The binder, a nanobody of 119 residues, covered a mostly helical surface on its target, where acidic and amide side chains lay among hydrophobic ones and a few loop residues completed the site. The target was a formylmethanofuran dehydrogenase subunit E domain-containing protein from Methanobrevibacter, and the sequence shown may be one domain of it.

Target sequence: MIKKFEDVTKFHGHECPGSAIGYKAAKIAAEKLNINPSEDEEIVAIVENDSCAVDSIQVVLSCTFGKGNLIFNDYGKGVYTIINRKENKAIRLSMKESFNPMKINPEFGSLKEKERNSSINNEEKKLLSKVTSEICNYIINMPDDEIFSIEEVKIDIPEKANIYKSIVCDKCGELTSEHRLKKYGKERVCIPCYESLKNK

Starting nanobody: EVQLVESGGGLVQPGGSLTLSCAASGFPFSDYFMAWYRQAPGKKRELVAGIFTNGIAGYMDSVKGRFTISRDNAKNSVYLQMNSLRAEDTAVYYCAAFGDVNDPDYNYWGQGTLVTVSS

This is the structural model for those sequences.
């Protein structure tokens, strides 16, 4: 059963336009790819940013960093690619240049600035919460093609996560997954220790 | 108990105008984000325009410049002025009210009013 936006806000800790955008993206992908989250899932999400939208994708599609079916490519792009391995289908959602969530209600920007500067009073906090809720409702209910360019794509399906044993780093003694250890002479060391040794 | 009643739909020629009205009752209207949606035959229901509790309005790109949403909190009413109507505006138009996004029991929908744009 597809999770609701309330489940996203419970997970994320609050409402924000980014989580509404991610919720919309996840819903679009679920519809177009015929996703049923109640199954042990062959769903993979590739996210090209680390914004609040990513939390919504994790909650709604059950694509999580820890399960290894959420892949983060740190490009800063408003792009989400969802893959259904069983159906051998993938959809790419790219945020449109014409979409700007900060322009939906200009009061949001001004109230967020007051919150950042610690100059917001209690009435303004209540207004910010109300405006944020209204913006989220607006985004969730917008036509799909006013937020995203939506494209069926062909993509190399990432392999499922492997289980690796952990062994200690020979320099710092901290447990490290064996496939992430680096060779430095006769030793196997974690990446931070390897970089430290290489620089000195 | 809660009612949203749309009116003002009808048959109109391309280039014509209509004003849709939505009368609301049974909830604290001034605290709700109000919106107009439309559903054309064989298509999903989609947002047309929304109006925030502070009166700021947002519009779908296909209607921007032609449609105007407004609200009158004293009369618990929301309006959609539709100008320069086109055949593609033909749809059933629905009034909707949205409360706090974390409280799903506060979302309300009207029955719809048919707008037909035909020569």
């Amino acid at each position: 059963m597809i999770k609701k936006f309330e489940d996203v806000t419970k997970f994320h800790g609050h409402e924000c336009p980014g989580s509404a955008i991610g919720y919309k993206a996840a819903k679009i992908a679920a519809e177009k790819l015929n996703i049923n989250p109640s199954e042990d899932e062959e769903i993979v999400a590739i996210v090209e940013n680390d914004s609040c939208a990513v939390d919504s994708i994790q909650v709604v599609l059950s694509c999580t960093f820890g399960k290894g079916n959420l892949i983060f490519n740190d490009y800063g792009k408003g792009v989400y690619t969802i893959i259904n391995r069983k159906e051998n289908k993938a959809i790419r959602l790219s945020m449109k240049e014409s979409f700007n969530p900060m322009k939906i209600n200009p009061e949001f920007g001004s109230l967020k600035e007051k919150e950042r500067n610690s100059s917001i009073n209690n009435e303004e906090k209540k207004l910010l919460s109300k405006v944020t809720s209204e913006i989220c409702n607006y985004i969730i209910n917008m036509p799909d093609d006013e937020i995203f360019s939506i494209e069926e794509v062909k993509i190399d399906i990432p392999e499922k996560a492997n289980i690796y044993k952990s062994i200690v780093c020979d320099k710092c003694g901290e447990l490290t997954s064996e496939h992430r250890l680096k060779k430095y002479g006769k030793e196997r060391v974690c990446i931070p220790c390897y970089e430290s040794l290489k620089n000195k | 108990e809660v009612q949203l009643v749309e009116s003002g739909g009808g048959l109109v020629q391309p280039g014509g105008s209509l004003t849709l009205s939505c009368a609301a009752s049974g909830f604290p209207f001034s605290d709700y984000f109000m919106a107009w949606y439309r559903q054309a035959p064989g298509k999903k229901r989609e947002l047309v325009a929304g109006i925030f509790t502070n009166g700021i309005a947002g519009y779908m790109d296909s209607v921007k410049g032609r449609f105007t949403i407004s609200r009158d909190n004293a009369k618990n009413s929301v309006y959609l002025q539709m100008n320069s109507l086109r055949a593609e505006d033909t749809a059933v138009y629905y009034c909707a009210a949205f409360g706090d996004v974390n409280d799903p029991d506060y979302n309300y929908w009207g029955q719809g009013t048919l707008v037909t744009v035909s020569s």

Residues are numbered sequentially along each chain, not by an antibody scheme. All three complementarity-determining regions (CDRs) of the binder met the target, as did part of its framework. Each variant was made from the best design so far, called the template, and compared with it. All structures and effects on binding were computed rather than measured, and may be mistaken.

## Variant 1: F52→K

The change F52→K, in CDR2, made predicted affinity much lower. In the template, the phenylalanine ring rested against target I104, N105, E134, I135 and Y138. The variant could not be placed reliably on the target, but a charged amine probably suited the two isoleucines and the tyrosine poorly, even with a glutamate nearby. The template was kept.

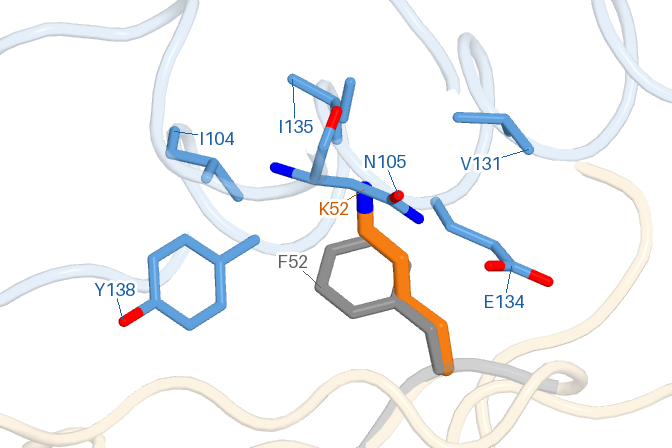
F52→K laid onto the template's pose, with the old side chain gray, the new one orange, and target residues including I104, I135 and Y138 blue. Only one of the repeated predictions is pictured each time, with dashes for its possible hydrogen bonds; some don't hold up in repeat predictions, and the text doesn't count them.

## Variant 2: V101→L

In CDR3, V101→L was predicted to impair binding and was not retained. Valine fitted against target F5, E15, S133 and N137, while its backbone hydrogen-bonded to S133. Leucine's contacts were uncertain. Since it is also hydrophobic, its greater length or different branching was the likelier difficulty.

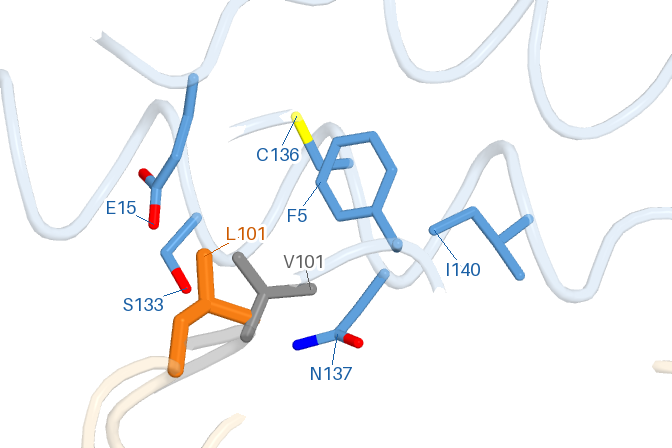
V101→L overlaid on the template's pose, near target F5, E15, S133 and N137.

## Variant 3: F52→Q

Predicted affinity fell sharply with F52→Q, and phenylalanine stayed. No dependable model of the complex emerged. Glutamine is neutral, so charge alone could not account for the losses at this position; removal of the flat, nonpolar ring from target I104, I135 and Y138 was a more consistent explanation.

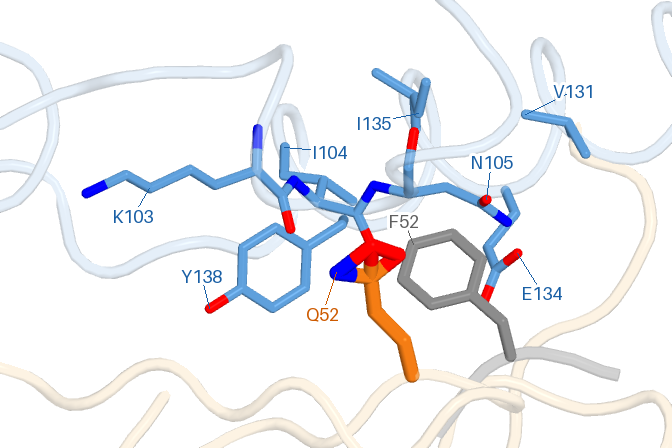
F52→Q among target I104, N105, E134, I135 and Y138.

## Variant 4: F52→Y

The F52→Y variant was expected to be a weaker binder and was set aside. The loss was smaller than with lysine or glutamine, suggesting that the six-membered ring had value. Its position was unresolved, but the added hydroxyl may have been crowded, or left without a hydrogen-bond partner, beside the target's isoleucines.

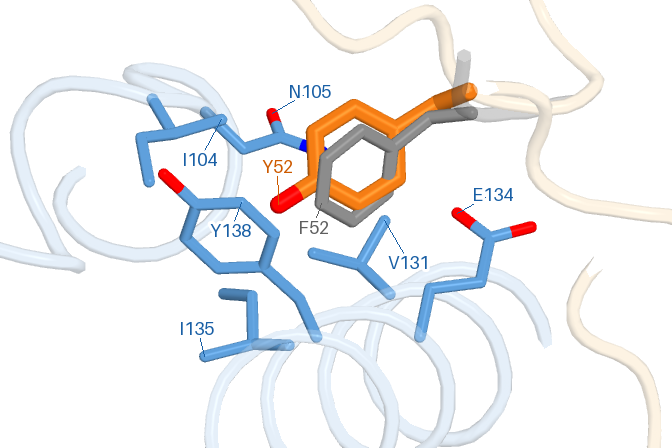
F52→Y beside target I104, V131, I135 and Y138.

## Variant 5: F52→Y + N54→H + V101→H

Together, F52→Y + N54→H + V101→H were predicted to be highly damaging, and none was kept. Besides repeating the tyrosine, the variant replaced binder N54, which hydrogen-bonded to target E107, and put a bulky polar ring where valine had met target F5. The histidines seemed to add to the cost of tyrosine, but their effects could not be separated, and the new contacts were unknown.

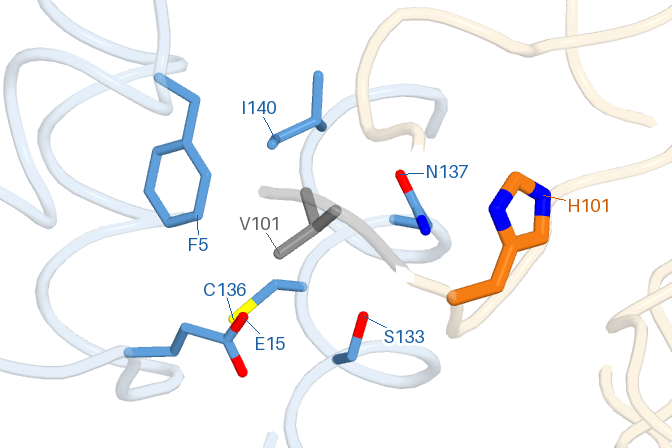
V101→H superimposed on the template's pose, with target F5, E15, S133 and N137.

## Variant 6: F52→D

With F52→D, predicted affinity was far lower, so the template stood. Although the binding geometry was uncertain, aspartate was presumably too short and polar to replace the ring against target I104, I135 and Y138. Its negative charge may also have repelled target E134.

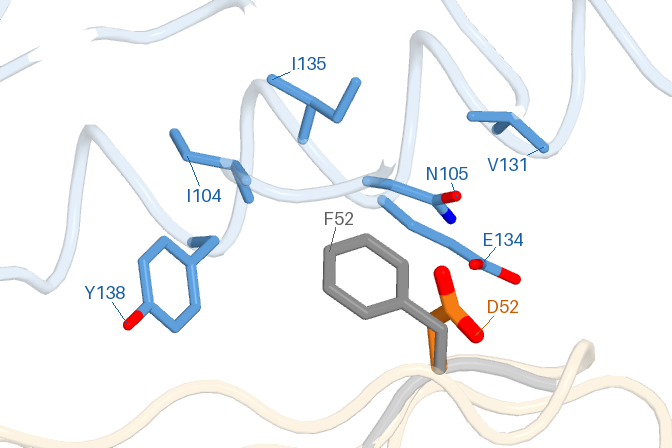
F52→D placed on the template's pose, near target I104, E134, I135 and Y138.

## Variant 7: F33→R

The CDR1 change F33→R was predicted to impair binding severely and was discarded. Binder F33 lay against target E134 and Y138, both of which binder F52 also touched. Arginine could in principle pair with the glutamate, but no trustworthy structure showed this. The result suggested that nonpolar packing mattered more here than complementary charge.

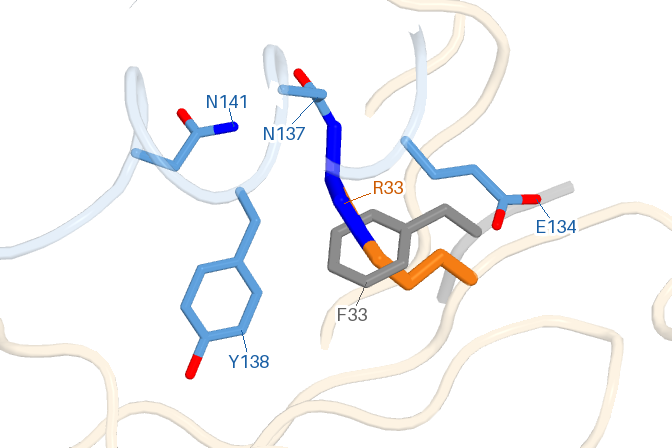
F33→R with target E134, N137, Y138 and N141.

## Variant 8: F33→I + T53→N + F98→T

The variant F33→I + T53→N + F98→T, altered in every CDR, was expected to be a much weaker binder and was dropped. In the template, F33 met target E134 and Y138, T53 hydrogen-bonded to target E134, and F98 leaned on target N137. Losing two rings may have stripped packing from this helix, but the variant's placement was unclear and no single change could be blamed.

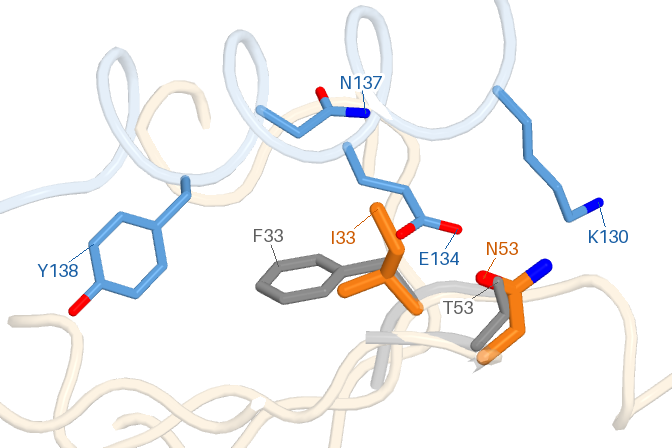
F33→I and T53→N laid onto the template's pose, with target K130, E134, N137 and Y138.

## Variant 9: F52→H

Predicted affinity fell steeply with F52→H, leaving the starting design as the template. Histidine's contacts could not be established. Its ring is aromatic but smaller and more polar than phenylalanine's, so the patch around target I104, I135 and Y138 appeared to need hydrophobic surface as well as a flat shape.

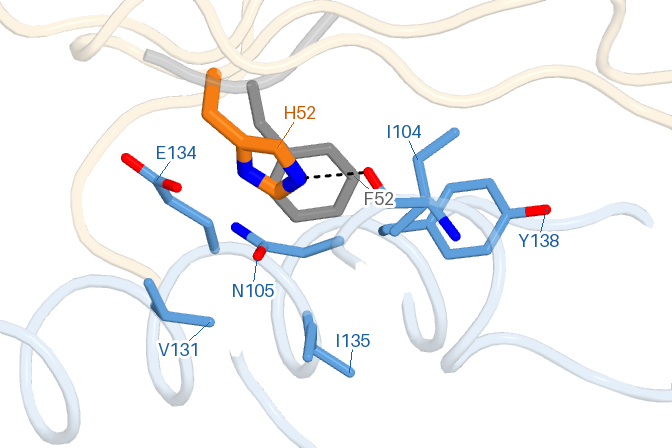
F52→H among target I104, N105, I135 and Y138.

## Variant 10: T53→S

In CDR2, T53→S was predicted to improve binding, and this variant became the template. Threonine had pressed against target K130 and E134 and hydrogen-bonded to the latter. Serine kept that bond, added one to K130 and engaged E134 through its backbone, while binder F33 gained contact with target N137. Removing the methyl group perhaps let the hydroxyl and backbone approach these charged residues more favorably.

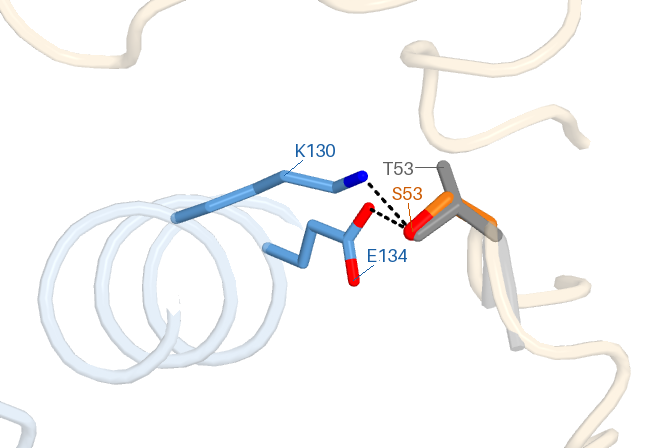
T53→S beside target K130 and E134.

## Variant 11: N102→S

Predicted affinity rose with N102→S, in CDR3, and the change was carried forward. Asparagine had hydrogen-bonded to target T9 and E15 and, in this template, also rested on T9. The shorter serine preserved the hydrogen bonds without that packing, so the contacts did not explain the gain.

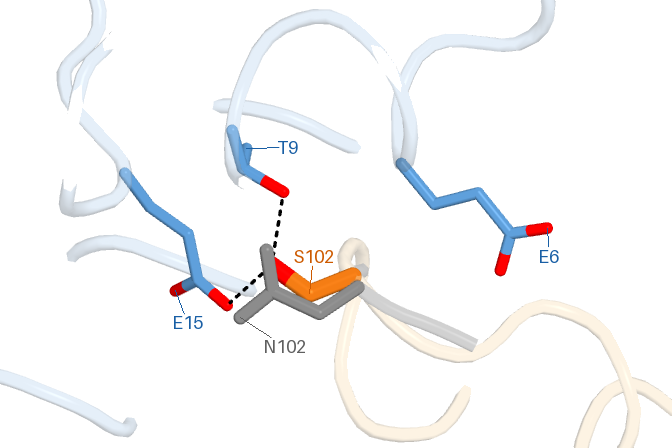
N102→S with target E6, T9 and E15.

## Variant 12: P104→S

The binder change P104→S, also in CDR3, was predicted to be advantageous and entered the template. Proline had simply lain against target E6, whereas serine formed a hydrogen bond with it. Proline has no hydrogen-bond donor, so giving this glutamate a polar partner was a plausible source of the gain, although loop flexibility may also have changed.

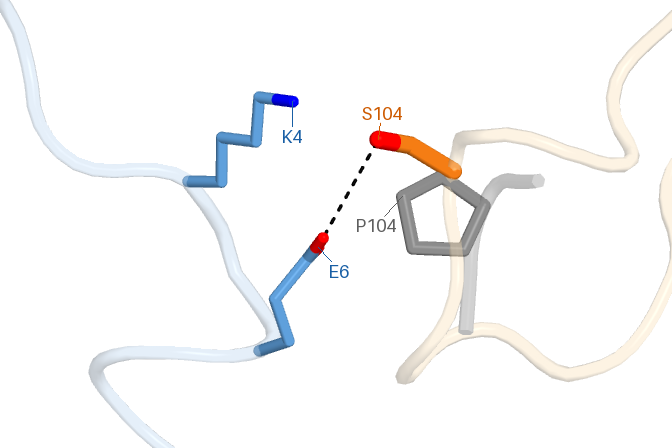
P104→S near target K4 and E6.

## Variant 13: I56→Q + F98→L + S102→N

With I56→Q + F98→L + S102→N, predicted affinity was higher, and all three changes were adopted. In CDR2, Q56 lay against target N105 and P106 as isoleucine had, and nearby binder N54 gained a hydrogen bond to N105. In CDR3, L98 still touched target N137 but no longer reached N141, and binder F33 lost its contact with N137.

The restored binder N102 maintained the hydrogen bonds to target T9 and E15 and recovered its packing on T9. Because the changes came together, none could be credited individually, and the result did not show that asparagine had become preferable to serine.

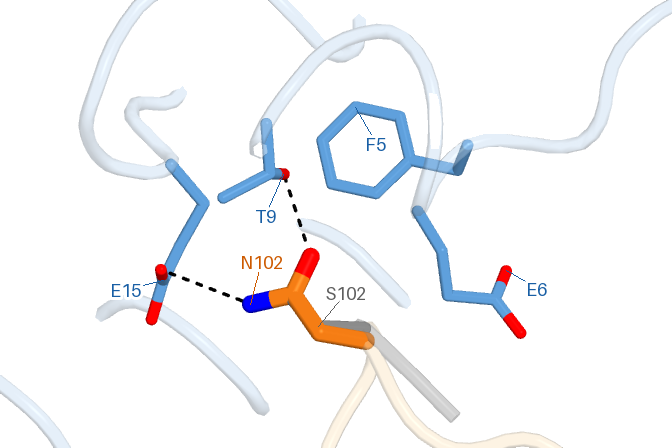
S102→N with target F5, E6, T9 and E15.

## Variant 14: F33→N + Y59→L + L98→T

The combination F33→N + Y59→L + L98→T was predicted to be very damaging and was not adopted. It put small polar residues where binder F33 had met target E134 and Y138 and where binder L98 had met target N137. Binder Y59, in CDR2, bonded to Y138 through its backbone, which leucine could in principle also do. No reliable arrangement was obtained. As in variant 8, lost packing at positions 33 and 98 was a possible cause, though not an isolated one.

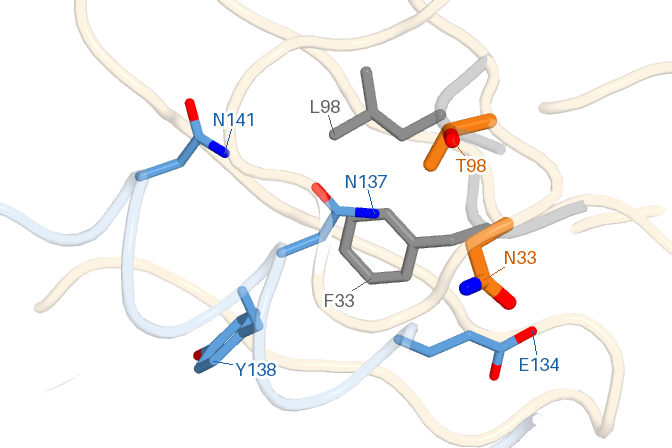
F33→N and L98→T overlaid on the template's pose, with target E134, N137, Y138 and N141.

## Variant 15: Y32→F

In CDR1, Y32→F was predicted to be tolerated, with essentially no change in affinity, and the template was retained. Both tyrosine and phenylalanine only grazed target E134, so the hydroxyl probably contributed little to the interface.

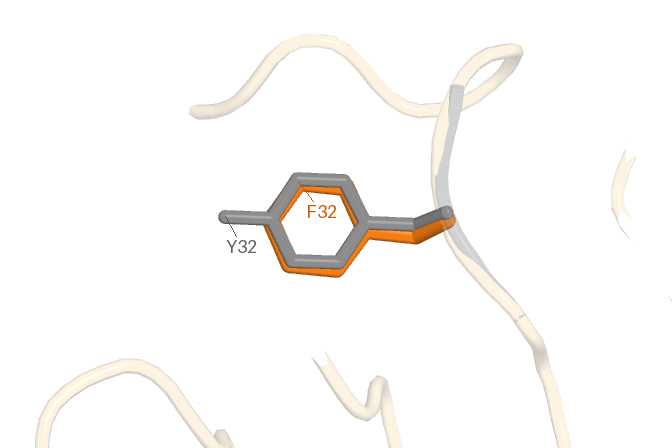
Y32→F, with no target residue near enough to be drawn.

## The resulting design and its interface

The best design was variant 13, whose predicted affinity was much higher than that of the starting nanobody and whose interface was modelled with confidence. It carried T53→S + I56→Q + F98→L + P104→S, position 102 having returned to asparagine.

Final nanobody: EVQLVESGGGLVQPGGSLTLSCAASGFPFSDYFMAWYRQAPGKKRELVAGIFSNGQAGYMDSVKGRFTISRDNAKNSVYLQMNSLRAEDTAVYYCAALGDVNDSDYNYWGQGTLVTVSS

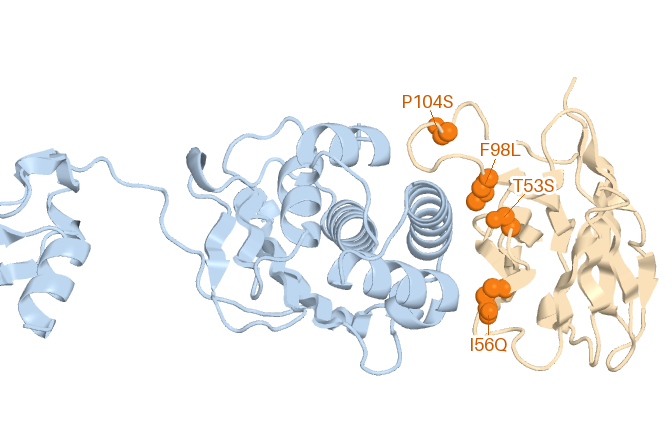
The whole final complex, with the target pale blue, the binder pale orange and the side chains that differ from the start as orange spheres.

The predictions favored a hydrophobic center in which binder F52 covered target I104, I135 and Y138, supported by F33 against E134 and Y138. In CDR3, they favored a compact valine at 101 beside target F5, and accommodated leucine or phenylalanine at 98 against target N137. Binder Y37 hydrogen-bonded to target N141, and binder D31 and K44 formed salt bridges with target K130 and E31, respectively, but these positions were never varied.

Around that center, the predictions favored small hydrogen-bond donors facing the target's glutamates: serine at 53 for E134, serine or asparagine at 102 for E15 and T9, and serine at 104, although its bond to E6 was not evident in the final model. Binder position 56 accommodated glutamine or isoleucine, and position 32 tyrosine or phenylalanine. The changes to avoid, by the same predictions, were polar or charged replacements for F52, even tyrosine, removal of the ring at 33, and larger side chains at 101.